Student: Which surface of the target does this nanobody cover? The target is a RelE/ParE family toxin from a type II toxin-antitoxin system in Chitinophagaceae.

Target sequence: MEKEIVWTKQAEADFWDIVTYLKECWPPEVLTRFEKALLVKTQLLQKQPSIGFKSHKHSRFRKTFVTKYYAIIYTVKKEQLVILRVVHVRMK

Starting binder: QVQLQESGGGLVQAGGSLRLSCAASGSTFSIAVMGWYRQAPGKEREFVAGISSGGSTKYADSVKGRFTISRDNDTVYLQMNSLKPEDTAVYYCAASKLPYSLLVGGFDYWGQGTQVTVSS

Here is the predicted structure of the unmutated complex.
């Protein structure tokens, strides 16, 4: 059975901060790609919640890429997949 | 299960104003987006306005400058000014737990609708 996707208030704030940044600083197609990638990834997570990497620091959290610049941090509960954060990926 | 209750519809003359309200109940998690759709007889349901929990808004071009959406927790309001006969429709409250629904649509929860009639 597919899990319900829910967003924390912090994750919602992260999303809108990214949308604002992409609108102000990049051509419109960059935002469109981010929106599409996020939709596709969250649909995939509903079907396969374990595809994200486990966090070394927080073992109950998983991380998966949305684009090469952004990732979501989430946790899996019995009936829900909880999106905790949307973060910019640091290049090392 | 989210339940949505609309109020504030009615009959008004062209150029007049109405304020719609919609309260959500029954949610165990935050409602990321609330908004309004409308459907005139014989037409498809169309987006009117939406607002995120953080206050980001989106409007259909046909209502920009005339309608204002606002929100207090899980209650959404639509102030409709300078009403035209073409605004006549059943107005539906909608809600989503997914923040990107404000941008791309796809609302999961719907009210029963409230009639707005604008006479010439």
């Amino acid at each position: 059975m597919e899990k319900e996707i829910v967003w924390t208030k912090q994750a919602e704030a992260d999303f809108w901060d990214i949308v604002t940044y992409l609108k102000e600083c990049w051509p419109p197609e960059v935002l469109t790609r981010f929106e599409k990638a996020l939709l596709v990834k969250t649909q995939l997570l509903q079907k396969q919640p374990s595809i994200g990497f486990k966090s070394h620091k927080h073992s109950r959290f998983r991380k998966t890429f949305v684009t090469k610049y952004y990732a979501i941090i989430y946790t899996v509960k019995k009936e829900q997949l909880v999106i905790l954060r949307v973060v910019h990926v640091r290049m090392k | 299960q989210v339940q949505l209750q609309e109020s504030g519809g009615g009959l008004v003359q062209a150029g007049g104003s109405l304020r719609l309200s919609c309260a959500a109940s029954g949610s165990t998690f935050s409602i990321a987006v609330m908004g309004w759709y409308r459907q005139a007889p014989g037409k498809e349901r169309e987006f009117v306005a939406g607002i995120s929990s953080g206050g980001s808004t989106k409007y259909a071009d046909s209502v920009k400058g005339r309608f204002t959406i606002s929100r207090d927790n899980d209650t959404v309001y639509l102030q409709m000014n300078s009403l035209k006969p073409e605004d006549t429709a059943v107005y539906y409250c909608a809600a989503s737990k997914l923040p990107y629904s404000l941008l791309v649509g796809g609302f999961d929860y719907w009210g029963q609708g409230t009639q707005v009639t604008v006479s010439s």

Tutor: It covers an early strand, including the target's Glu4, Ile5 and Trp7, and helical stretches running from Lys9 to Thr20 and from Thr32 to Thr42. Both chains are numbered sequentially, without an antibody scheme. All structures and outcomes here are computed, and none is measured. Each trial modifies the template, meaning the best design so far.

Student: Do F29R and S53Y together compromise recognition of the target?

Tutor: Yes, predicted recognition suffers. In the template, CDR1's Phe29 rests against the target's Val6, and CDR2's Ser53 hydrogen-bonds to the target's Glu12. The variant has no reliable placement, so its contacts are unknown and neither swap can be singled out.

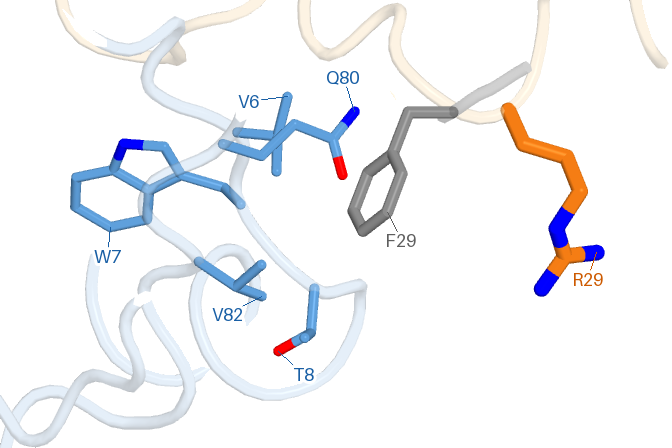
F29R overlaid on the earlier pose near Val6 and Trp7, with the old side chain gray, the new one orange and target residues blue. Here and below, any dashes link polar atoms that lie close in one sampled model; some don't hold up in repeat predictions, and the text doesn't count them.

Student: Which direction does binding move with S52L?

Tutor: Downward, in the prediction. CDR2's Ser52 lies against the target's Trp16. Leucine often suits an aromatic neighbor, but here the pose becomes uncertain, perhaps because there is room only for something small.

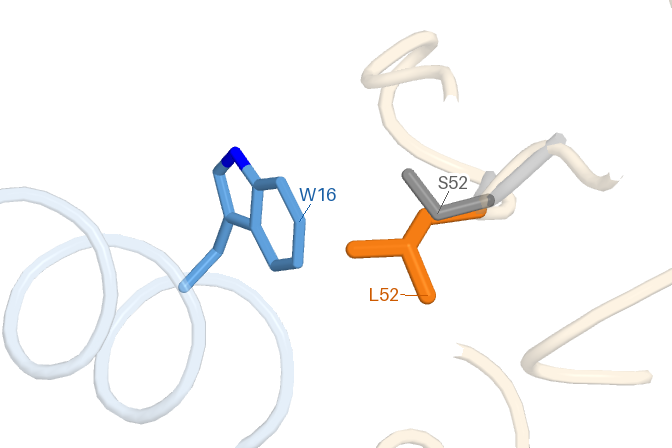
S52L beside the target's Trp16.

Student: Up, down, or flat: binding after L103A with Y109R?

Tutor: About flat, as modelled, so the template stays. CDR3's Leu103 touches the target's Phe15, Trp16, Val19 and Glu35, while Tyr109 grazes its Glu4. Neither replacement keeps a steady contact, and the binder sits differently, so the tie doesn't show that Leu103 is dispensable in the original pose.

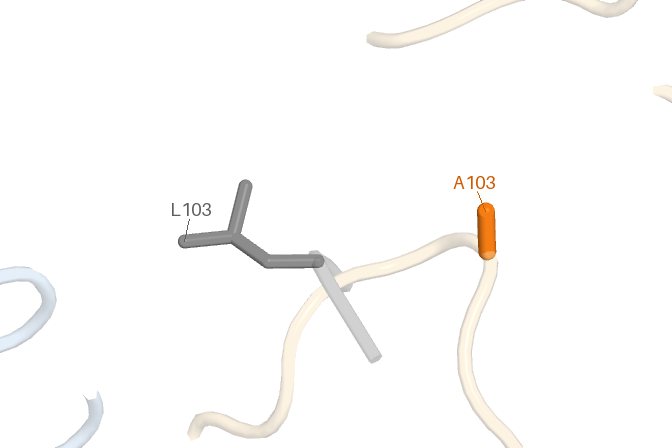
L103A with the old binder overlaid on the new pose, and no target residue near enough to draw.

Student: I'm deciding whether to order P99L. Does it bind better or worse than the template?

Tutor: Worse; predicted binding drops. CDR3's Pro99 nestles among the target's Trp7, Glu12 and Phe15, and with leucine no dependable pose emerges. Proline's compact ring restricts the backbone, so it may both fit this spot and shape the loop.

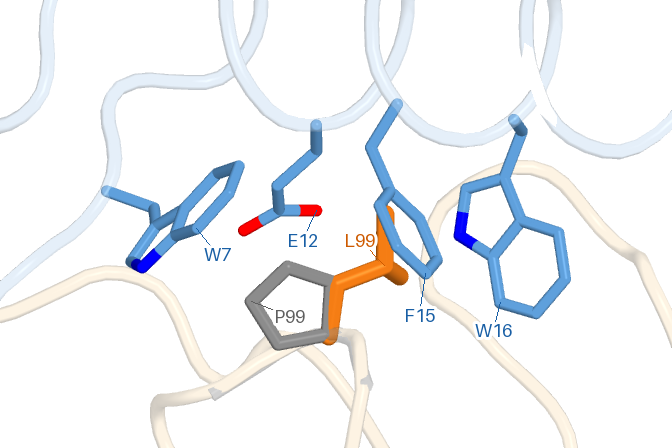
P99L overlaid on the earlier pose, near the target's Trp7, Glu12, Phe15 and Trp16.

Student: Would P99A with L102R tighten or loosen the grip?

Tutor: Loosen it greatly, by prediction, leaving the placement unresolved. Alanine removes the proline ring, while arginine puts a charge where CDR3's Leu102 meets the target's Trp16. Either could disturb nonpolar packing.

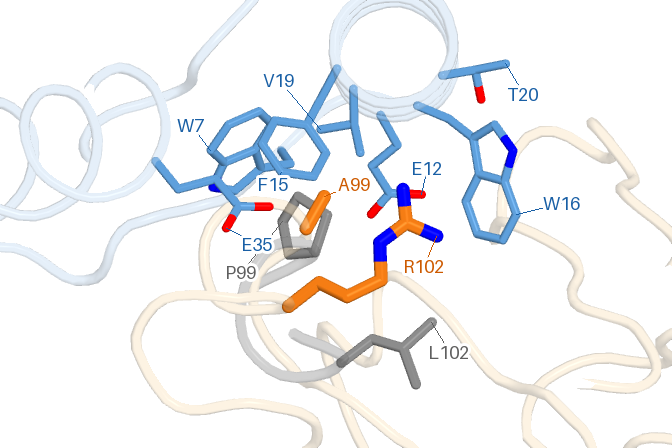
P99A and L102R near the target's Trp7, Phe15 and Trp16.

Student: Does L103W compromise recognition?

Tutor: Yes, computed recognition is weaker, and the pose is unsettled. Leu103 fits against the target's Phe15, Trp16 and Val19, where tryptophan's broad double ring may be too bulky.

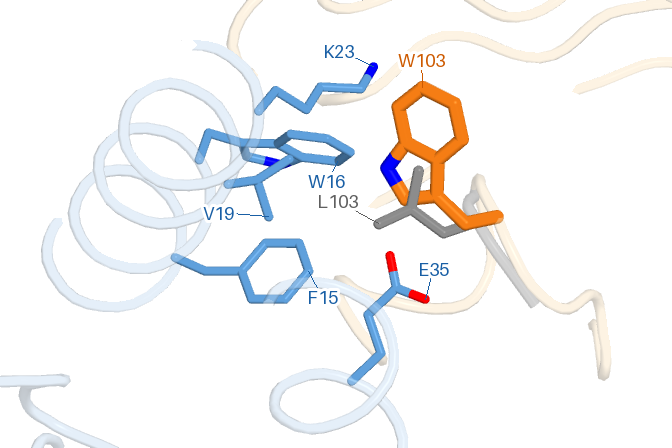
L103W overlaid on the earlier pose, by the target's Phe15, Trp16, Val19 and Glu35.

Student: Which way does binding move with S53R and L102F?

Tutor: Downward, the prediction says. Arginine could in principle replace Ser53's hydrogen bond with a salt bridge to the target's Glu12, and phenylalanine could stack where Leu102 meets its Trp16. With no trustworthy pose, there is evidence for neither.

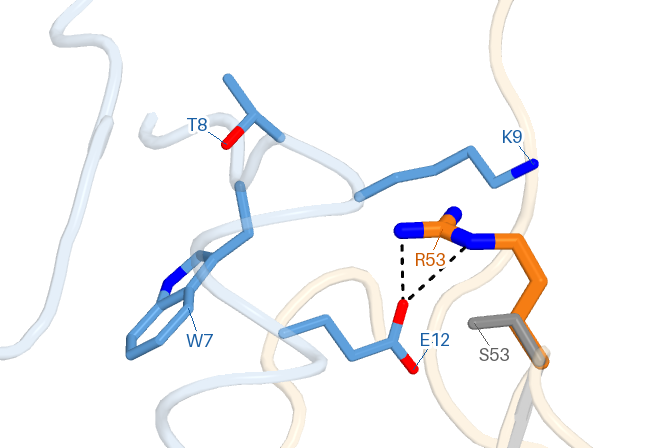
S53R near the target's Lys9 and Glu12.

Student: Up, down, or flat after P99T with Y100I?

Tutor: Predicted binding is down, with no clear placement. CDR3's Tyr100 lies against the target's Trp7, Phe15, Leu38 and Leu39, and hydrogen-bonds to its Thr42. Isoleucine has neither the ring nor the hydroxyl, though losing Pro99 could also account for the drop.

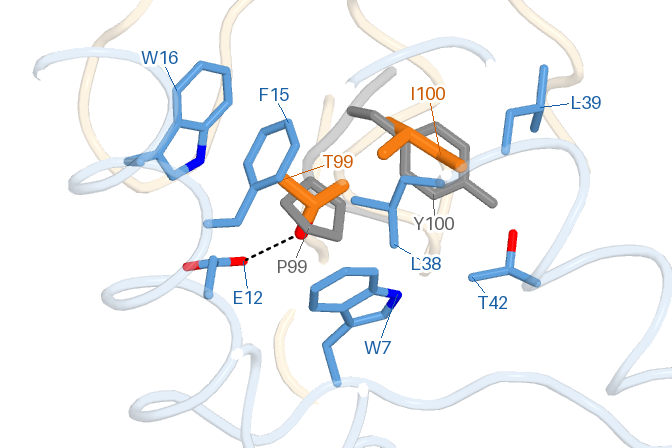
Y100I and P99T among the target's Trp7, Phe15, Leu38, Leu39 and Thr42.

Student: Would L102I be a better or worse order than the template?

Tutor: Worse, as computed, and the pose is in doubt. Isoleucine matches leucine's size but branches nearer the backbone. That suggests shape matters, either against the target's Trp16 or within the loop.

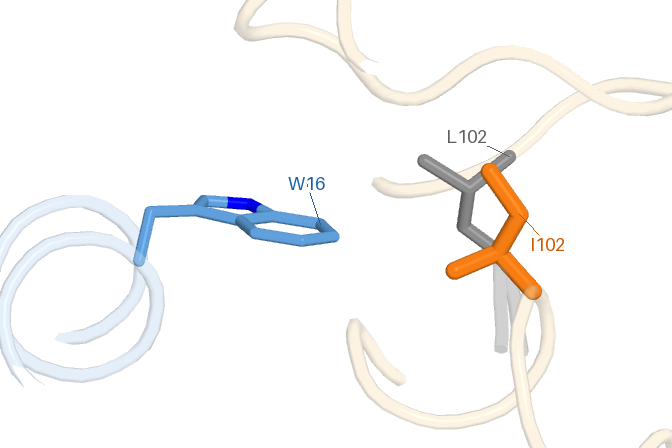
L102I beside the target's Trp16.

Student: Would S53Y alone tighten or loosen the grip?

Tutor: Loosen it, in the model, with no convincing pose. Tyrosine keeps a hydroxyl but holds it much farther out, probably spoiling serine's short reach to the target's Glu12. This swap could suffice to explain the first trial.

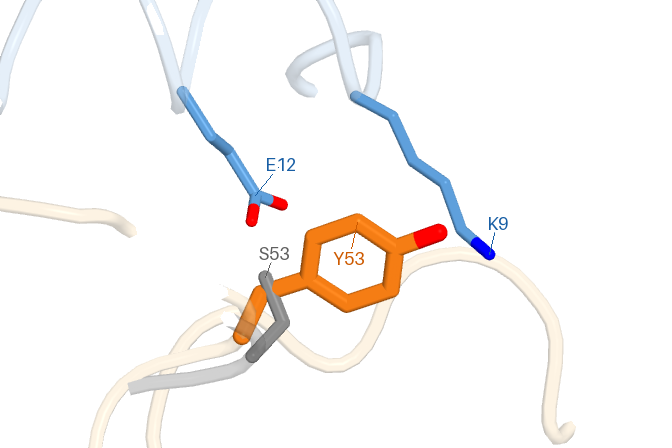
S53Y overlaid on the earlier pose, near the target's Lys9 and Glu12.

Student: Do S52T and S53R compromise recognition?

Tutor: Yes, predicted recognition falls, and the binder can't be placed reliably. Both serines grow, one beside the target's Trp16 and one beside its Glu12. Crowding is plausible, but the pair can't be separated.

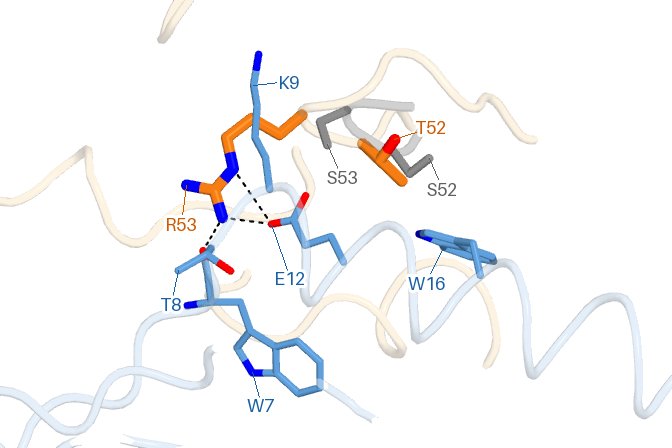
S53R and S52T near the target's Lys9, Glu12 and Trp16.

Student: Which direction does binding move with S56R?

Tutor: Sharply upward, by prediction, and this becomes the template. CDR2's Ser56 already touches the target's Trp16, and arginine keeps that contact. Its long chain and flat, charged tip may cover the aromatic ring better. Subsequent models also show it hydrogen-bonding to the target's Thr20.

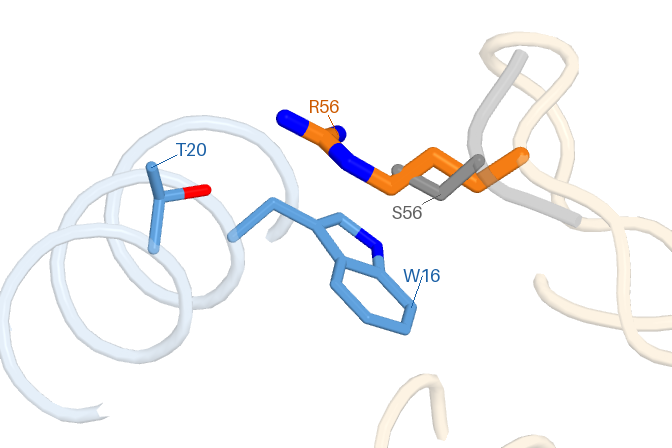
S56R beside the target's Trp16 and Thr20.

Student: Up, down, or flat with A32L and P99L?

Tutor: Far down, as modelled, with no credible pose. CDR1's Ala32 only brushes the target's Glu12, and leucine offers that charge no partner. But P99L alone already hurt the earlier template, so A32L's share is unclear.

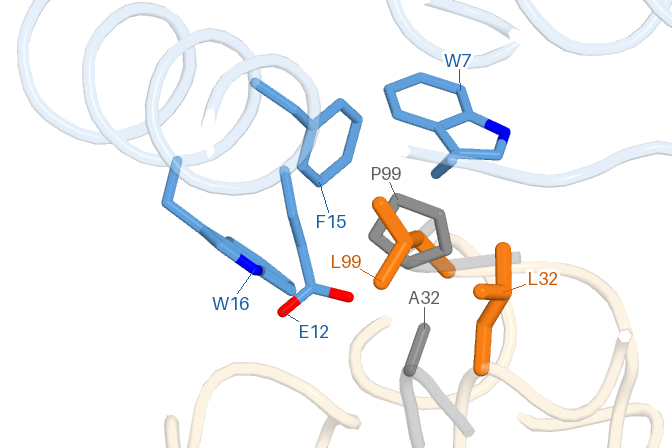
P99L and A32L near the target's Trp7, Glu12 and Phe15.

Student: If I order F29V with K97L, should I expect better or worse binding?

Tutor: Worse is the expectation. Val29 still touches the target's Val6. CDR3's Lys97 forms a salt bridge with the target's Glu4, whereas leucine merely leans on it. Losing the charge pair is a likely cause, though the smaller residue at 29 may contribute.

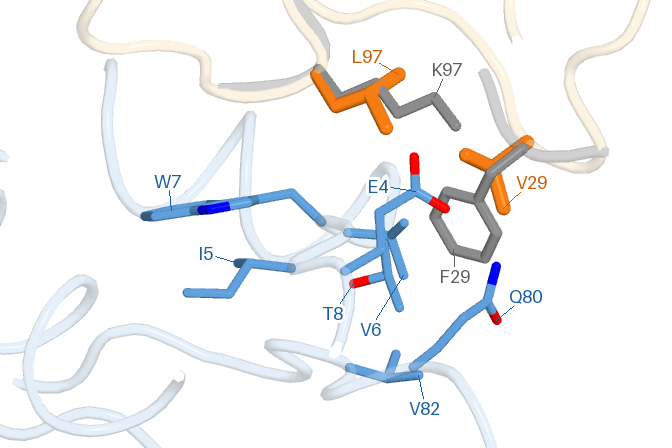
K97L and F29V near the target's Glu4, Ile5 and Val6.

Student: Would S30N with S53K tighten or loosen the grip?

Tutor: Loosen it a great deal, in the prediction. CDR1's Ser30 skims the target's Trp7, Lys9 and Glu12, while asparagine only skims its Val6. Lys53 hardly reaches Glu12, and serine's hydrogen bond is gone. Opposite charges apparently need the right geometry too, although neither swap is isolated.

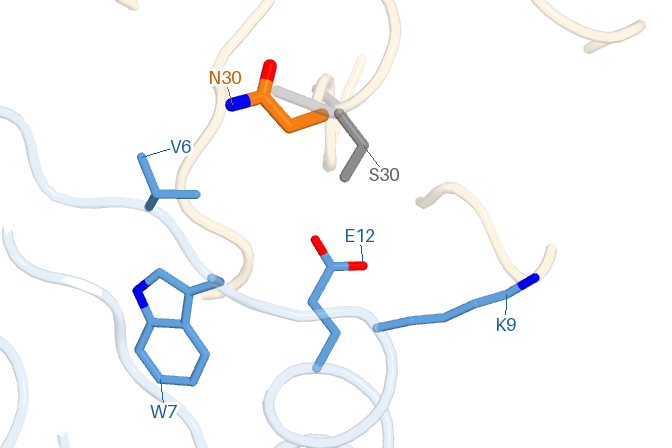
S30N near the target's Val6, Trp7, Lys9 and Glu12.

Student: Do L98V and V104R compromise recognition?

Tutor: No, predicted recognition improves, and both CDR3 swaps join the template. Val98 keeps leucine's contact with the target's Ile5 and adds its Trp7. Val104 only touches the target's Glu35, whereas arginine forms a salt bridge with it. The binder's Pro99 also gains contact with Trp16. Closer packing and charge pairing could both help.

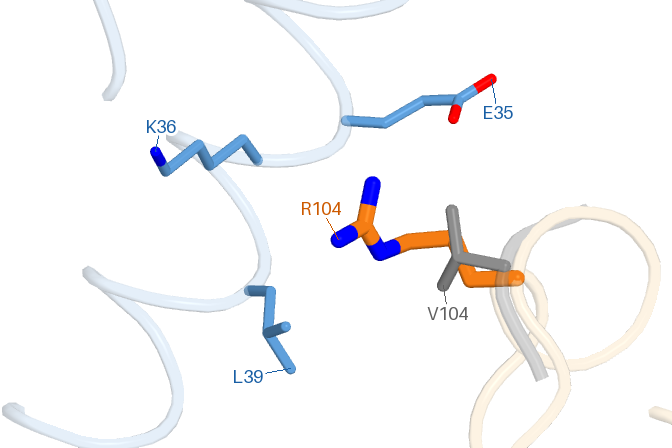
V104R near the target's Glu35, Lys36 and Leu39.

Student: Which way does binding go with A32L and Y100A?

Tutor: Steeply downward, as computed, and the pose is uncertain. Alanine removes Tyr100's ring from the target's hydrophobic patch, along with the hydroxyl that bonds to Thr42. That seems a costly loss, but leucine beside the target's Glu12 may share the blame.

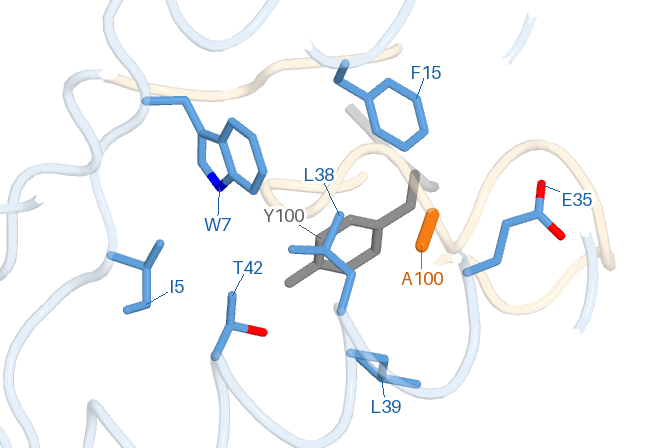
Y100A among the target's Trp7, Phe15, Leu38, Leu39 and Thr42.

Student: Up, down, or flat after F29Q with A32R?

Tutor: Up, by prediction, and both are carried into the template. Gln29 gives up phenylalanine's contacts with the target's Val6 and Gln80. Where Ala32 only grazes the target's Glu12, arginine forms a salt bridge, and it also lies against Trp7 and hydrogen-bonds to that residue's backbone. The contacts point to Arg32, though it isn't tried alone.

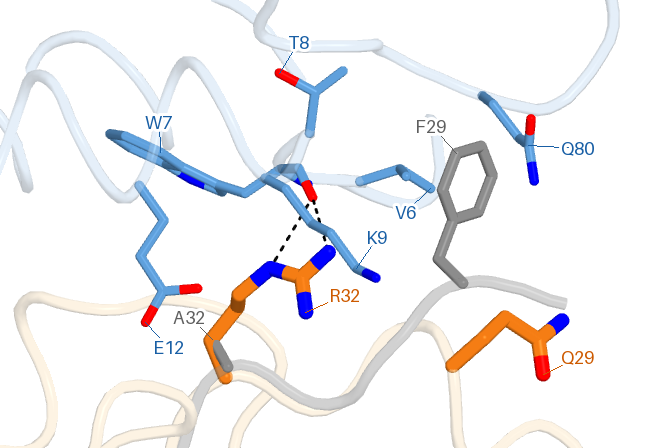
A32R and F29Q near the target's Val6, Trp7, Glu12 and Gln80.

Student: Is R56L with K97H a better or worse order than the template?

Tutor: Much worse, in predicted binding. Leu56 still touches the target's Trp16 but loses arginine's hydrogen bond to Thr20. His97, usually uncharged, hydrogen-bonds to the target's Glu4 and touches Val6, but the salt bridge is gone. Elsewhere, the binder's Pro99 gains contact with Glu12 and Tyr109 bonds to Glu4, while Arg104 loses touch with Lys36. The gains apparently can't offset losing two positive side chains.

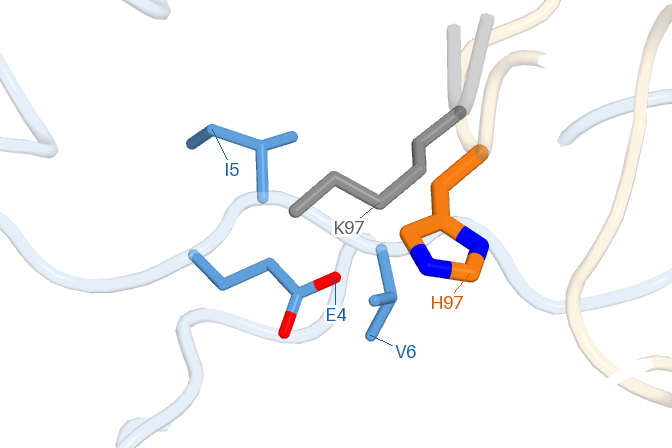
K97H near the target's Glu4, Ile5 and Val6.

Student: Which design is best overall?

Tutor: The one carrying F29Q, A32R, S56R, L98V and V104R. It is predicted to bind far better than the start, with a confidently modelled interface.

Final binder: QVQLQESGGGLVQAGGSLRLSCAASGSTQSIRVMGWYRQAPGKEREFVAGISSGGRTKYADSVKGRFTISRDNDTVYLQMNSLKPEDTAVYYCAASKVPYSLLRGGFDYWGQGTQVTVSS

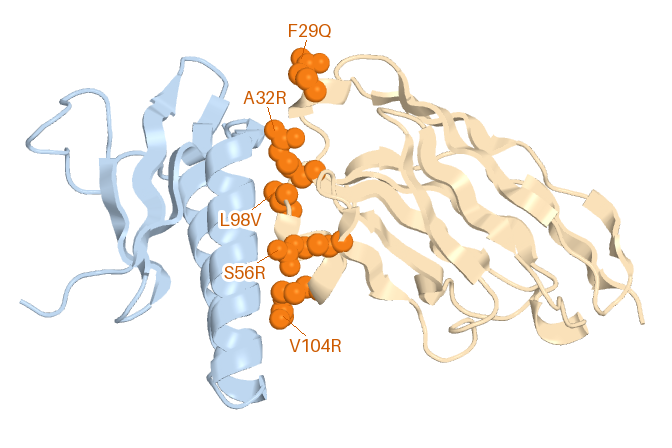
The whole final complex, with the target pale blue, the binder pale orange and side chains that differ from the start as orange spheres.

Student: So what does this target want from a binder?

Tutor: The predictions favor a closely fitted nonpolar center in CDR3. Val98 meets the target's Ile5 and Trp7, Pro99 sits among its aromatic residues, and Tyr100 fills the patch by Leu38 and Leu39 while bonding to Thr42. Leucines at 102 and 103 cover the target's Trp16, with Leu103 also reaching Phe15 and Val19.

Around that center, they favor well-placed positive side chains: the binder's Lys97 for Glu4, Arg32 for Glu12, Arg104 for Glu35, and Arg56 for Trp16 and Thr20. Position 29 can apparently do without a steady contact when Arg32 is present.

They disfavor enlarging the serines at 52 and 53, even to add a positive charge, as well as replacing Pro99, putting isoleucine at 102 or putting tryptophan at 103. Removing Tyr100, Lys97 or Arg56 also looks best avoided, though that evidence comes from paired swaps.